# Designing a minibinder against an ASCH domain-containing protein

The target is an ASCH domain-containing protein from the Microgenomates group, possibly a single domain of it.

Target sequence: MVWNGLKAENSPASYFNASRKRYIIKLLMAKHLLRIRAVDRKFFNAIRFDEKTIETRAATDKFRLIKPGDILKFICGKDVLEKKVLKAYHFKNIDGLIKSLEIKKIIPFASSLEEAKKIWFGFPDYKEKIKKYGLVAFELENK

Starting binder: DSEAQMESLERRVRNGLKNDFSKSGLEEIIAELRQYVADNGIPDSERFDALVDIVAKYMDIYKGQ

Structure prediction before any mutation:
């Protein structure tokens, strides 16, 4: 049953301004645990020191649930850090991502695109998962 | 999948807005989202923004809560 008096079908349902949107997003926020392998600790450190401000993952169901305003809790061994997601992007493939985002913000220690791709495809199953699901990218709070 | 995403949004409503709305109010917000998605064919990528707009509307209706 739909309530007609509470449902403002023809009213400004988008009373929405940036400040109000941020408040509501904060209330709706979810936290997500993202594990980083010990061998990948330099990625964890790059996030910690605001050198890597864009996190990328294959767009499996788990990562597609992450929304702007959410908190990513990165875990590497016993070390933990949290970053707020400012924006979320979806790409069909790496080429689309590279056209839209700065690779240096994703893999700051790679000296070239070729090196960055080698690093990416060194992650277990990443090439296959990207081909199957595409990519998500999360712009992280860097303050 | 699409239902998993919808269930995730419902959990966000019930967990995040429990201090702003009654239990029946939370269920009204969820029902409106599901109806809006069904009526307008809203894709998964737009449902969170739609939810934010619906919540804003309900806060205006309940002003001062």
């Amino acid at each position: 049953m739909v309530w007609n008096g509470l449902k403002a079908e023809n009213s400004p349902a988008s009373y929405f301004n940036a400040s109000r949107k941020r408040y509501i997003i904060k209330l709706l926020m979810a936290k997500h645990l993202l594990r980083i392998r010990a061998v990948d600790r330099k990625f964890f450190n790059a996030i910690r020191f605001d050198e890597k401000t864009i996190e990328t993952r294959a767009a499996t169901d788990k990562f597609r649930l992450i929304k702007p305003g959410d908190i990513l809790k990165f875990i590497c061994g016993k070390d933990v850090l949290e970053k707020k997601v400012l924006k979320a992007y979806h790409f069909k493939n790496i080429d689309g991502l590279i056209k839209s985002l700065e690779i240096k913000k994703i893999i700051p220690f790679a000296s070239s695109l070729e090196e960055a791709k080698k690093i990416w495809f060194g992650f277990p199953d990443y090439k296959e998962k990207i081909k199957k699901y595409g990519l998500v990218a999360f712009e992280l709070e860097n303050k | 999948d699409s239902e998993a995403q919808m269930e995730s949004l419902e959990r966000r409503v019930r967990n995040g807005l429990k201090n702003d709305f009654s239990k029946s109010g939370l269920e009204e917000i969820i029902a409106e989202l599901r109806q809006y998605v069904a009526d307008n064919g809203i894709p998964d990528s737009e449902r969170f923004d739609a939810l934010v707009d619906i919540v804003a509307k309900y806060m205006d209706i309940y002003k001062g809560q």

Every structure and outcome here comes from computational prediction, and none has been measured in an experiment.

1. The first candidate is D44Q/V55A. In the binder's third helix, Asp44 grazes target Lys67 and Val55 packs against target Ile24. The pair is predicted to weaken binding sharply, so the starting binder remains the working design. No reliable pose emerges. Alanine may cover Ile24 too poorly, but either swap could be responsible.

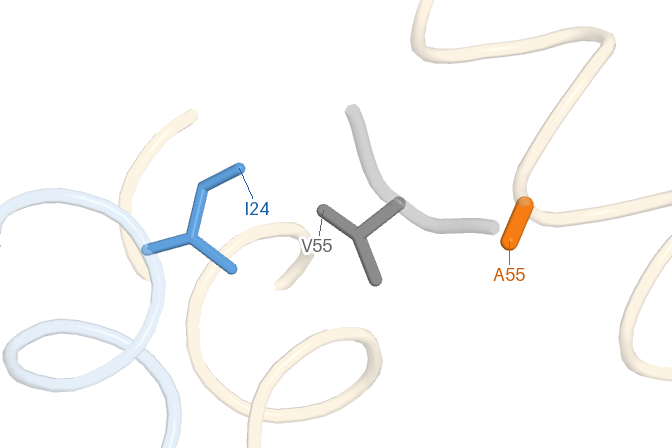
V55A overlaid on the earlier pose near target Ile24, with the old side chain gray, the new one orange and target residues blue. The close-ups each come from a single predicted structure, whose polar contacts are dashed; the text counts only contacts that most of the models share.

2. R12L/F48I changes two well-connected residues. Arg12, in the first helix, hydrogen-bonds to the backbone of target Leu28 and Leu65, packs against Leu28 and Lys67, and forms a salt bridge with Asp70. Binder Phe48 rests on target Ile25, Leu28 and Lys67. Predicted binding is far weaker, and the binder cannot be placed with confidence. Leucine's side chain can make none of arginine's polar bonds, a likely cost, though the lost ring may also matter.

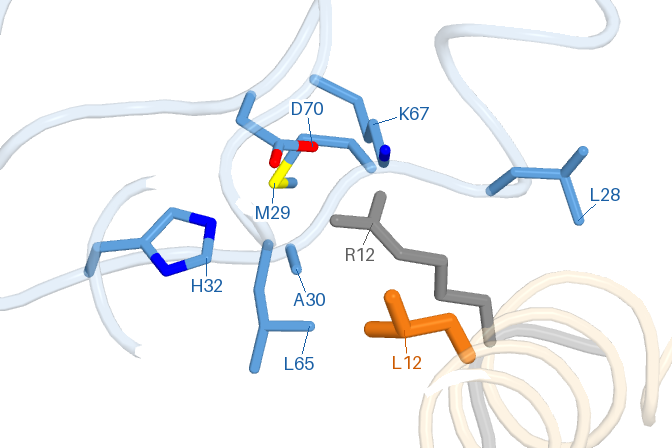
R12L overlaid on the earlier pose, with target Leu28, Leu65, Lys67 and Asp70.

3. F48Y/Y58I adds a hydroxyl to the ring beside target Ile25, Leu28 and Lys67, and replaces binder Tyr58, which has no consistent target contact. This is predicted to weaken binding greatly. With no dependable pose, contacts cannot explain why, although a residue outside the interface can still support the binder's fold.

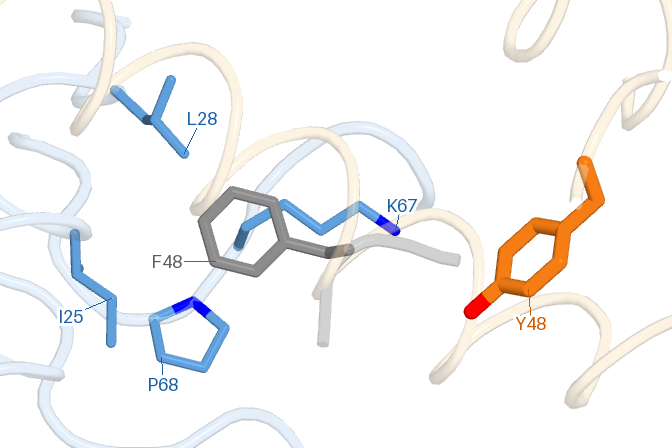
F48Y overlaid on the earlier pose, with target Ile25, Leu28, Lys67 and Pro68.

4. G16K/D20E alters the end of the first helix and the following loop, where Gly16 brushes target Leu27 and Asp20 brushes target Tyr23 and Leu27. The candidate is predicted to strengthen binding and becomes the working design. Lys16 packs against target Leu28 and hydrogen-bonds to the Met29 backbone, while Glu20 lies against Leu27. Longer side chains probably help by reaching this greasy patch with their carbon stems, though the credit cannot be divided.

Elsewhere, binder Gln5 moves from target Leu65 to Arg64, Asp44 pairs with target Arg64, and Ser45 meets target His90. Arg12 stops packing on target Leu28, and Phe48 leaves target Ile25.

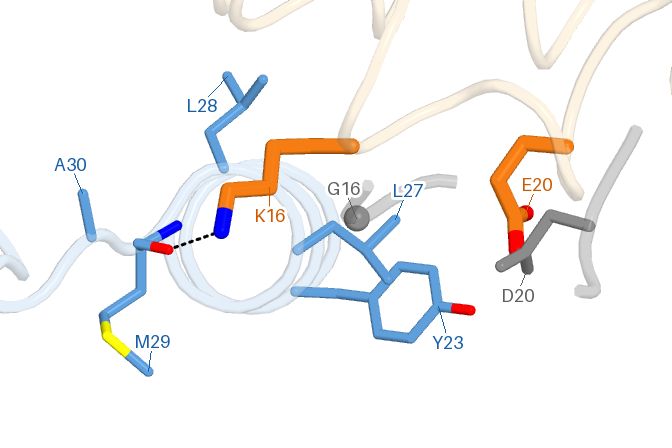
G16K/D20E with target Tyr23, Leu27, Leu28, Met29 and Ala30.

5. K16G/I54T removes the lysine touching target Leu28 and Met29 and changes binder Ile54, which lacks a steady target contact. Binding is predicted to weaken severely, leaving no trustworthy pose. Glycine gives up the lysine's contacts, but threonine might also unsettle the third helix.

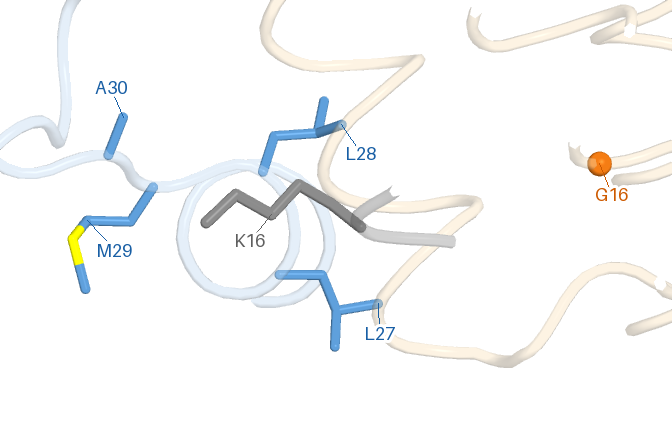
K16G overlaid on the earlier pose, with target Leu27 through Ala30.

6. K16R/A56P replaces that same lysine, along with binder Ala56, which only skims target Arg20 and Ile24. A large loss of binding is predicted, and the pose is uncertain. Proline lacks the backbone hydrogen a helix needs, so it is the likelier culprit, and the result says little about arginine.

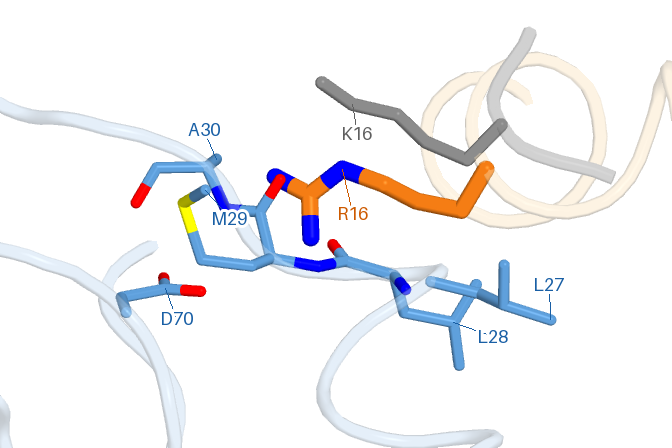
K16R overlaid on the earlier pose, with target Leu27 through Ala30 and Asp70.

7. In L9Y/V52W, binder Leu9 has slight contact with target Lys67, while Val52 nestles against target Lys21, Ile24 and Ile25. The swaps are predicted to weaken binding substantially, and no convincing complex forms. Tryptophan may be too large for valine's place against the target helix, though tyrosine adds bulk too.

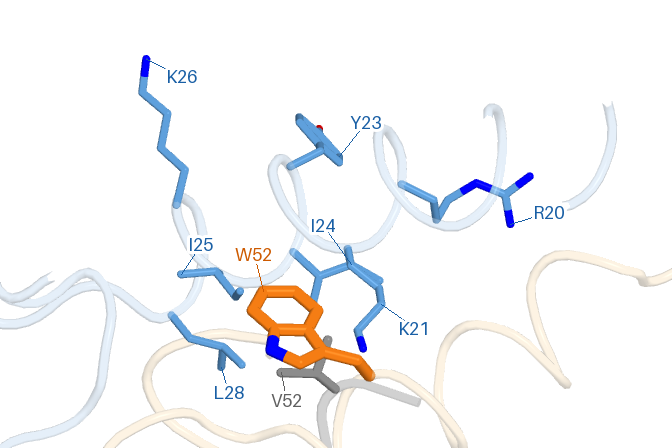
V52W overlaid on the earlier pose, with target Lys21, Ile24, Ile25 and their neighbors.

8. R12D/D60E reverses the charge of Arg12, which bonds to target Asp70 and the Leu28 and Leu65 backbone, and lengthens Asp60, the salt-bridge partner of target Arg20. Predicted binding drops steeply. The pose shifts: Asp12 pairs with target Lys67, Glu60 hardly reaches Arg20, and binder Lys16 comes near the like charge of Lys67. The new salt bridge and small gains at target Leu65 and Tyr23 apparently cannot replace the original network.

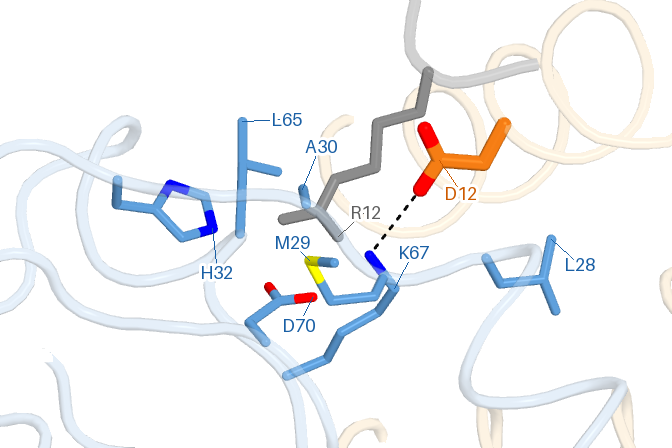
R12D with target Leu28, Leu65, Lys67 and Asp70.

9. S45R/A56F enlarges two small residues in the third helix: Ser45 against target His90, and Ala56 at the edge of target Arg20 and Ile24. The candidate is predicted to weaken binding considerably. No pose is reliable, so crowding at either site is only a possible explanation.

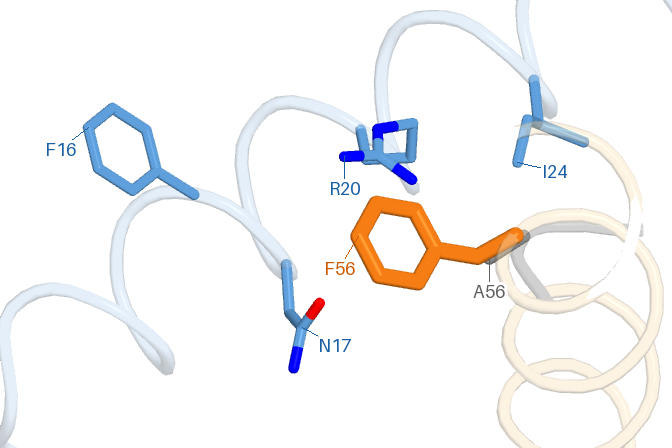
A56F overlaid on the earlier pose, with target Phe16, Asn17, Arg20 and Ile24.

10. S45L/D60Q changes the serine beside target His90 and the aspartate paired with target Arg20. Much weaker binding is predicted, without a well-defined pose. Neutral glutamine cannot keep the salt bridge, and leucine may fit poorly beside the histidine.

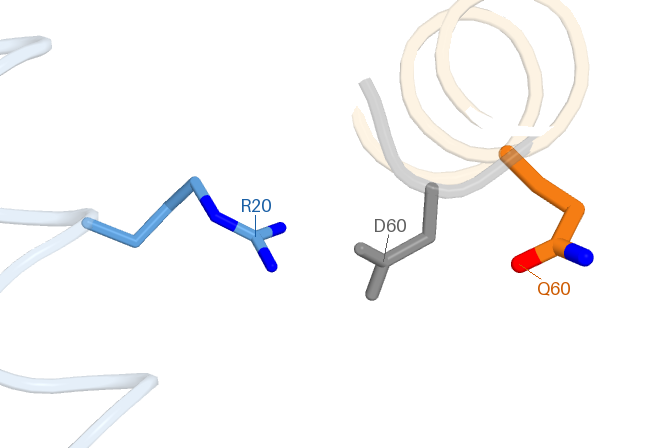
D60Q overlaid on the earlier pose, with target Arg20.

11. E20P/V55A replaces binder Glu20, on target Leu27, and Val55, on target Ile24. Together they are predicted to weaken binding markedly. Both new residues keep their partners, and some packing appears nearby, but contacts with target Asp61, Arg64 and Pro68 disappear. The local contacts do not explain the loss; proline may reshape the loop, or alanine may pack more thinly.

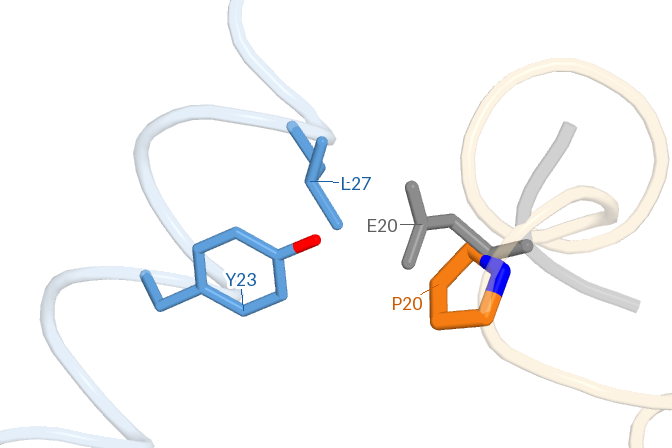
E20P with target Tyr23 and Leu27.

12. S8A/F48Y changes binder Ser8, which grazes target Leu65, and Phe48, now resting on target Leu28, Lys67 and Pro68. Binding is predicted to strengthen, and this becomes the working design. Both positions keep their contacts, and binder Arg12 regains its packing on Leu28. Alanine may steady the first helix, or tyrosine may suit the partly polar site. F48Y also appeared in candidate 3, so that loss probably reflects Y58I or the earlier background.

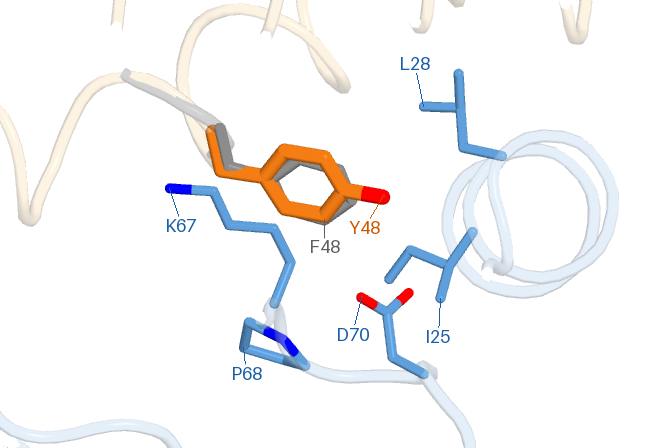
F48Y with target Ile25, Leu28, Lys67, Pro68 and Asp70.

13. A8L/Y48M enlarges the alanine near target Leu65 and removes the ring lying on target Leu28, Lys67 and Pro68. The prediction is for far weaker binding. Leu8 packs against Leu65, but Met48 keeps only Lys67, and the contacts with target Arg64 by Asp44 and His90 by Ser45 vanish. A flexible chain probably covers this patch less well than a ring, though Leu8 may contribute.

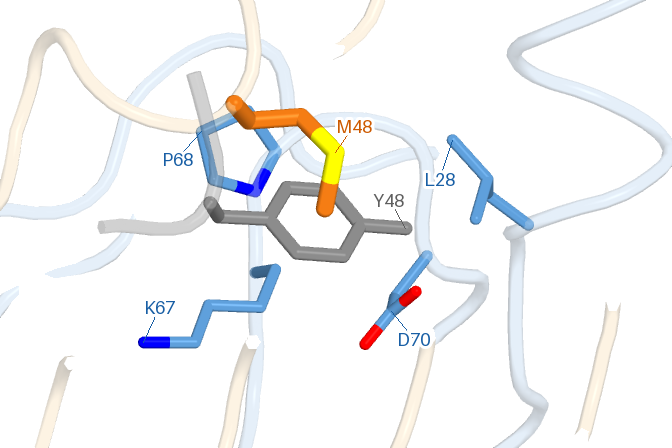
Y48M with target Leu28, Lys67, Pro68 and Asp70.

14. R12I/D60G replaces the arginine tied to target Asp70 and the nearby backbone, and the aspartate tied to target Arg20. This is predicted to weaken binding heavily. In a shifted pose, Ile12 retains only packing on target Lys67, and Gly60 scarcely touches Arg20. As in candidate 8, two polar anchors go together, so their separate values remain unknown.

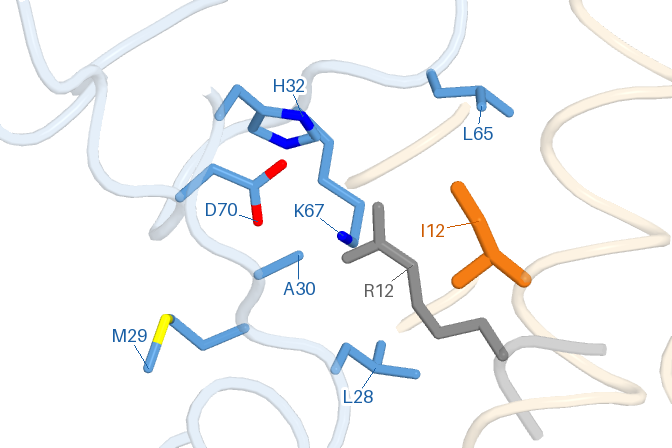
R12I with target Leu28, Leu65, Lys67 and Asp70.

15. A8L/L51H alters two light contacts, binder Ala8 with target Leu65 and Leu51 with target Leu28. Predicted binding falls a long way, and no credible pose remains. Histidine may be too polar here. Both candidates carrying Leu8 fare poorly, but neither tests it alone.

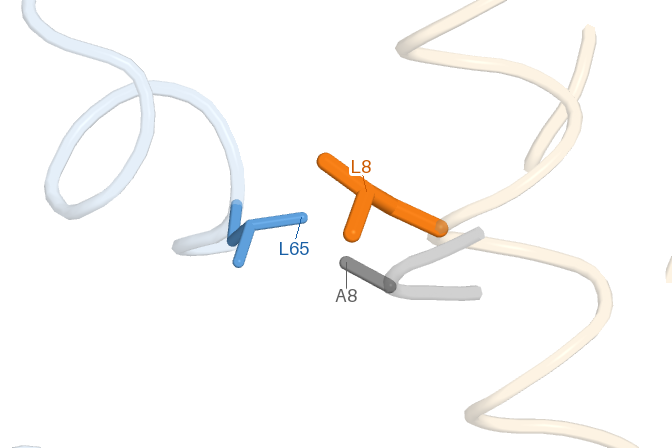
A8L overlaid on the earlier pose, with target Leu65.

16. Q5L/D44L replaces binder Gln5, which hydrogen-bonds to target Asp61 and packs on Arg64, and Asp44, which forms a salt bridge with that arginine. The pair is predicted to weaken binding greatly. Leu5 packs against target Asp61, Arg64 and Leu65, but Leu44 only brushes Arg64, and binder Ser45 leaves target His90. Greasy contact seems a poor substitute for polar bonds on this charged surface.

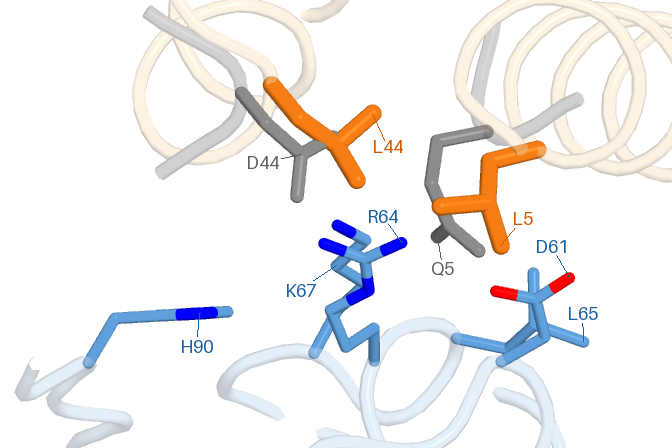
Q5L/D44L with target Asp61, Arg64, Leu65, Lys67 and His90.

17. D44N/L51P neutralizes the partner of target Arg64 and replaces the leucine lightly touching target Leu28. Binding is predicted to weaken drastically, with no reliable pose. Asparagine forfeits the salt bridge and proline probably distorts the third helix; either might suffice.

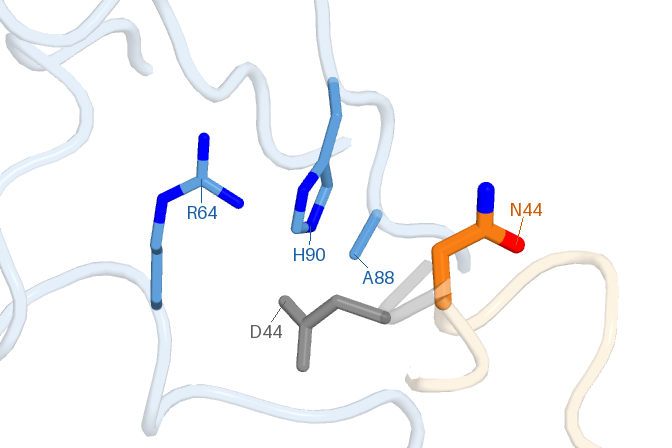
D44N overlaid on the earlier pose, with target Arg64, Ala88 and His90.

The best design is candidate 12, which carries S8A/G16K/D20E/F48Y. It is predicted to bind far more strongly than the starting binder, with a confidently modelled interface.

Final binder: DSEAQMEALERRVRNKLKNEFSKSGLEEIIAELRQYVADNGIPDSERYDALVDIVAKYMDIYKGQ

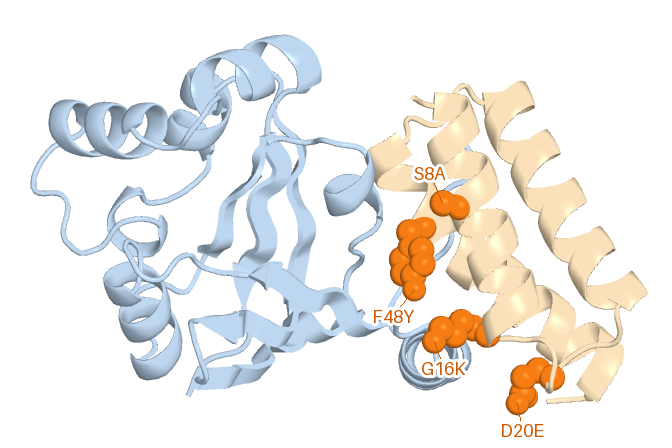
The final complex, with the target pale blue, the binder pale orange and side chains that differ from the start as orange spheres.

The predictions favor a binder that covers the target's hydrophobic Ile24, Ile25, Leu27 and Leu28. Binder Leu17, Val52, Val55 and Met59 supply nonpolar packing, helped by the long side chains of Lys16 and Glu20. An aromatic ring at binder position 48 spans target Leu28, Lys67 and Pro68.

Around this patch, the favored side chains are polar and matched to their partners. Binder Arg12 engages target Asp70 and the Leu28 and Leu65 backbone, Lys16 reaches the target's Met29 backbone, and Gln5 bonds to target Asp61. Binder aspartates 44, 53 and 60 meet target Arg64, Lys21 and Arg20, respectively.

Because the swaps come in pairs, the cautions for single positions are inferences. The predictions argue against removing those polar bonds, shrinking binder Val55, putting proline in the third helix, or adding bulk at binder positions 8, 45, 52 and 56.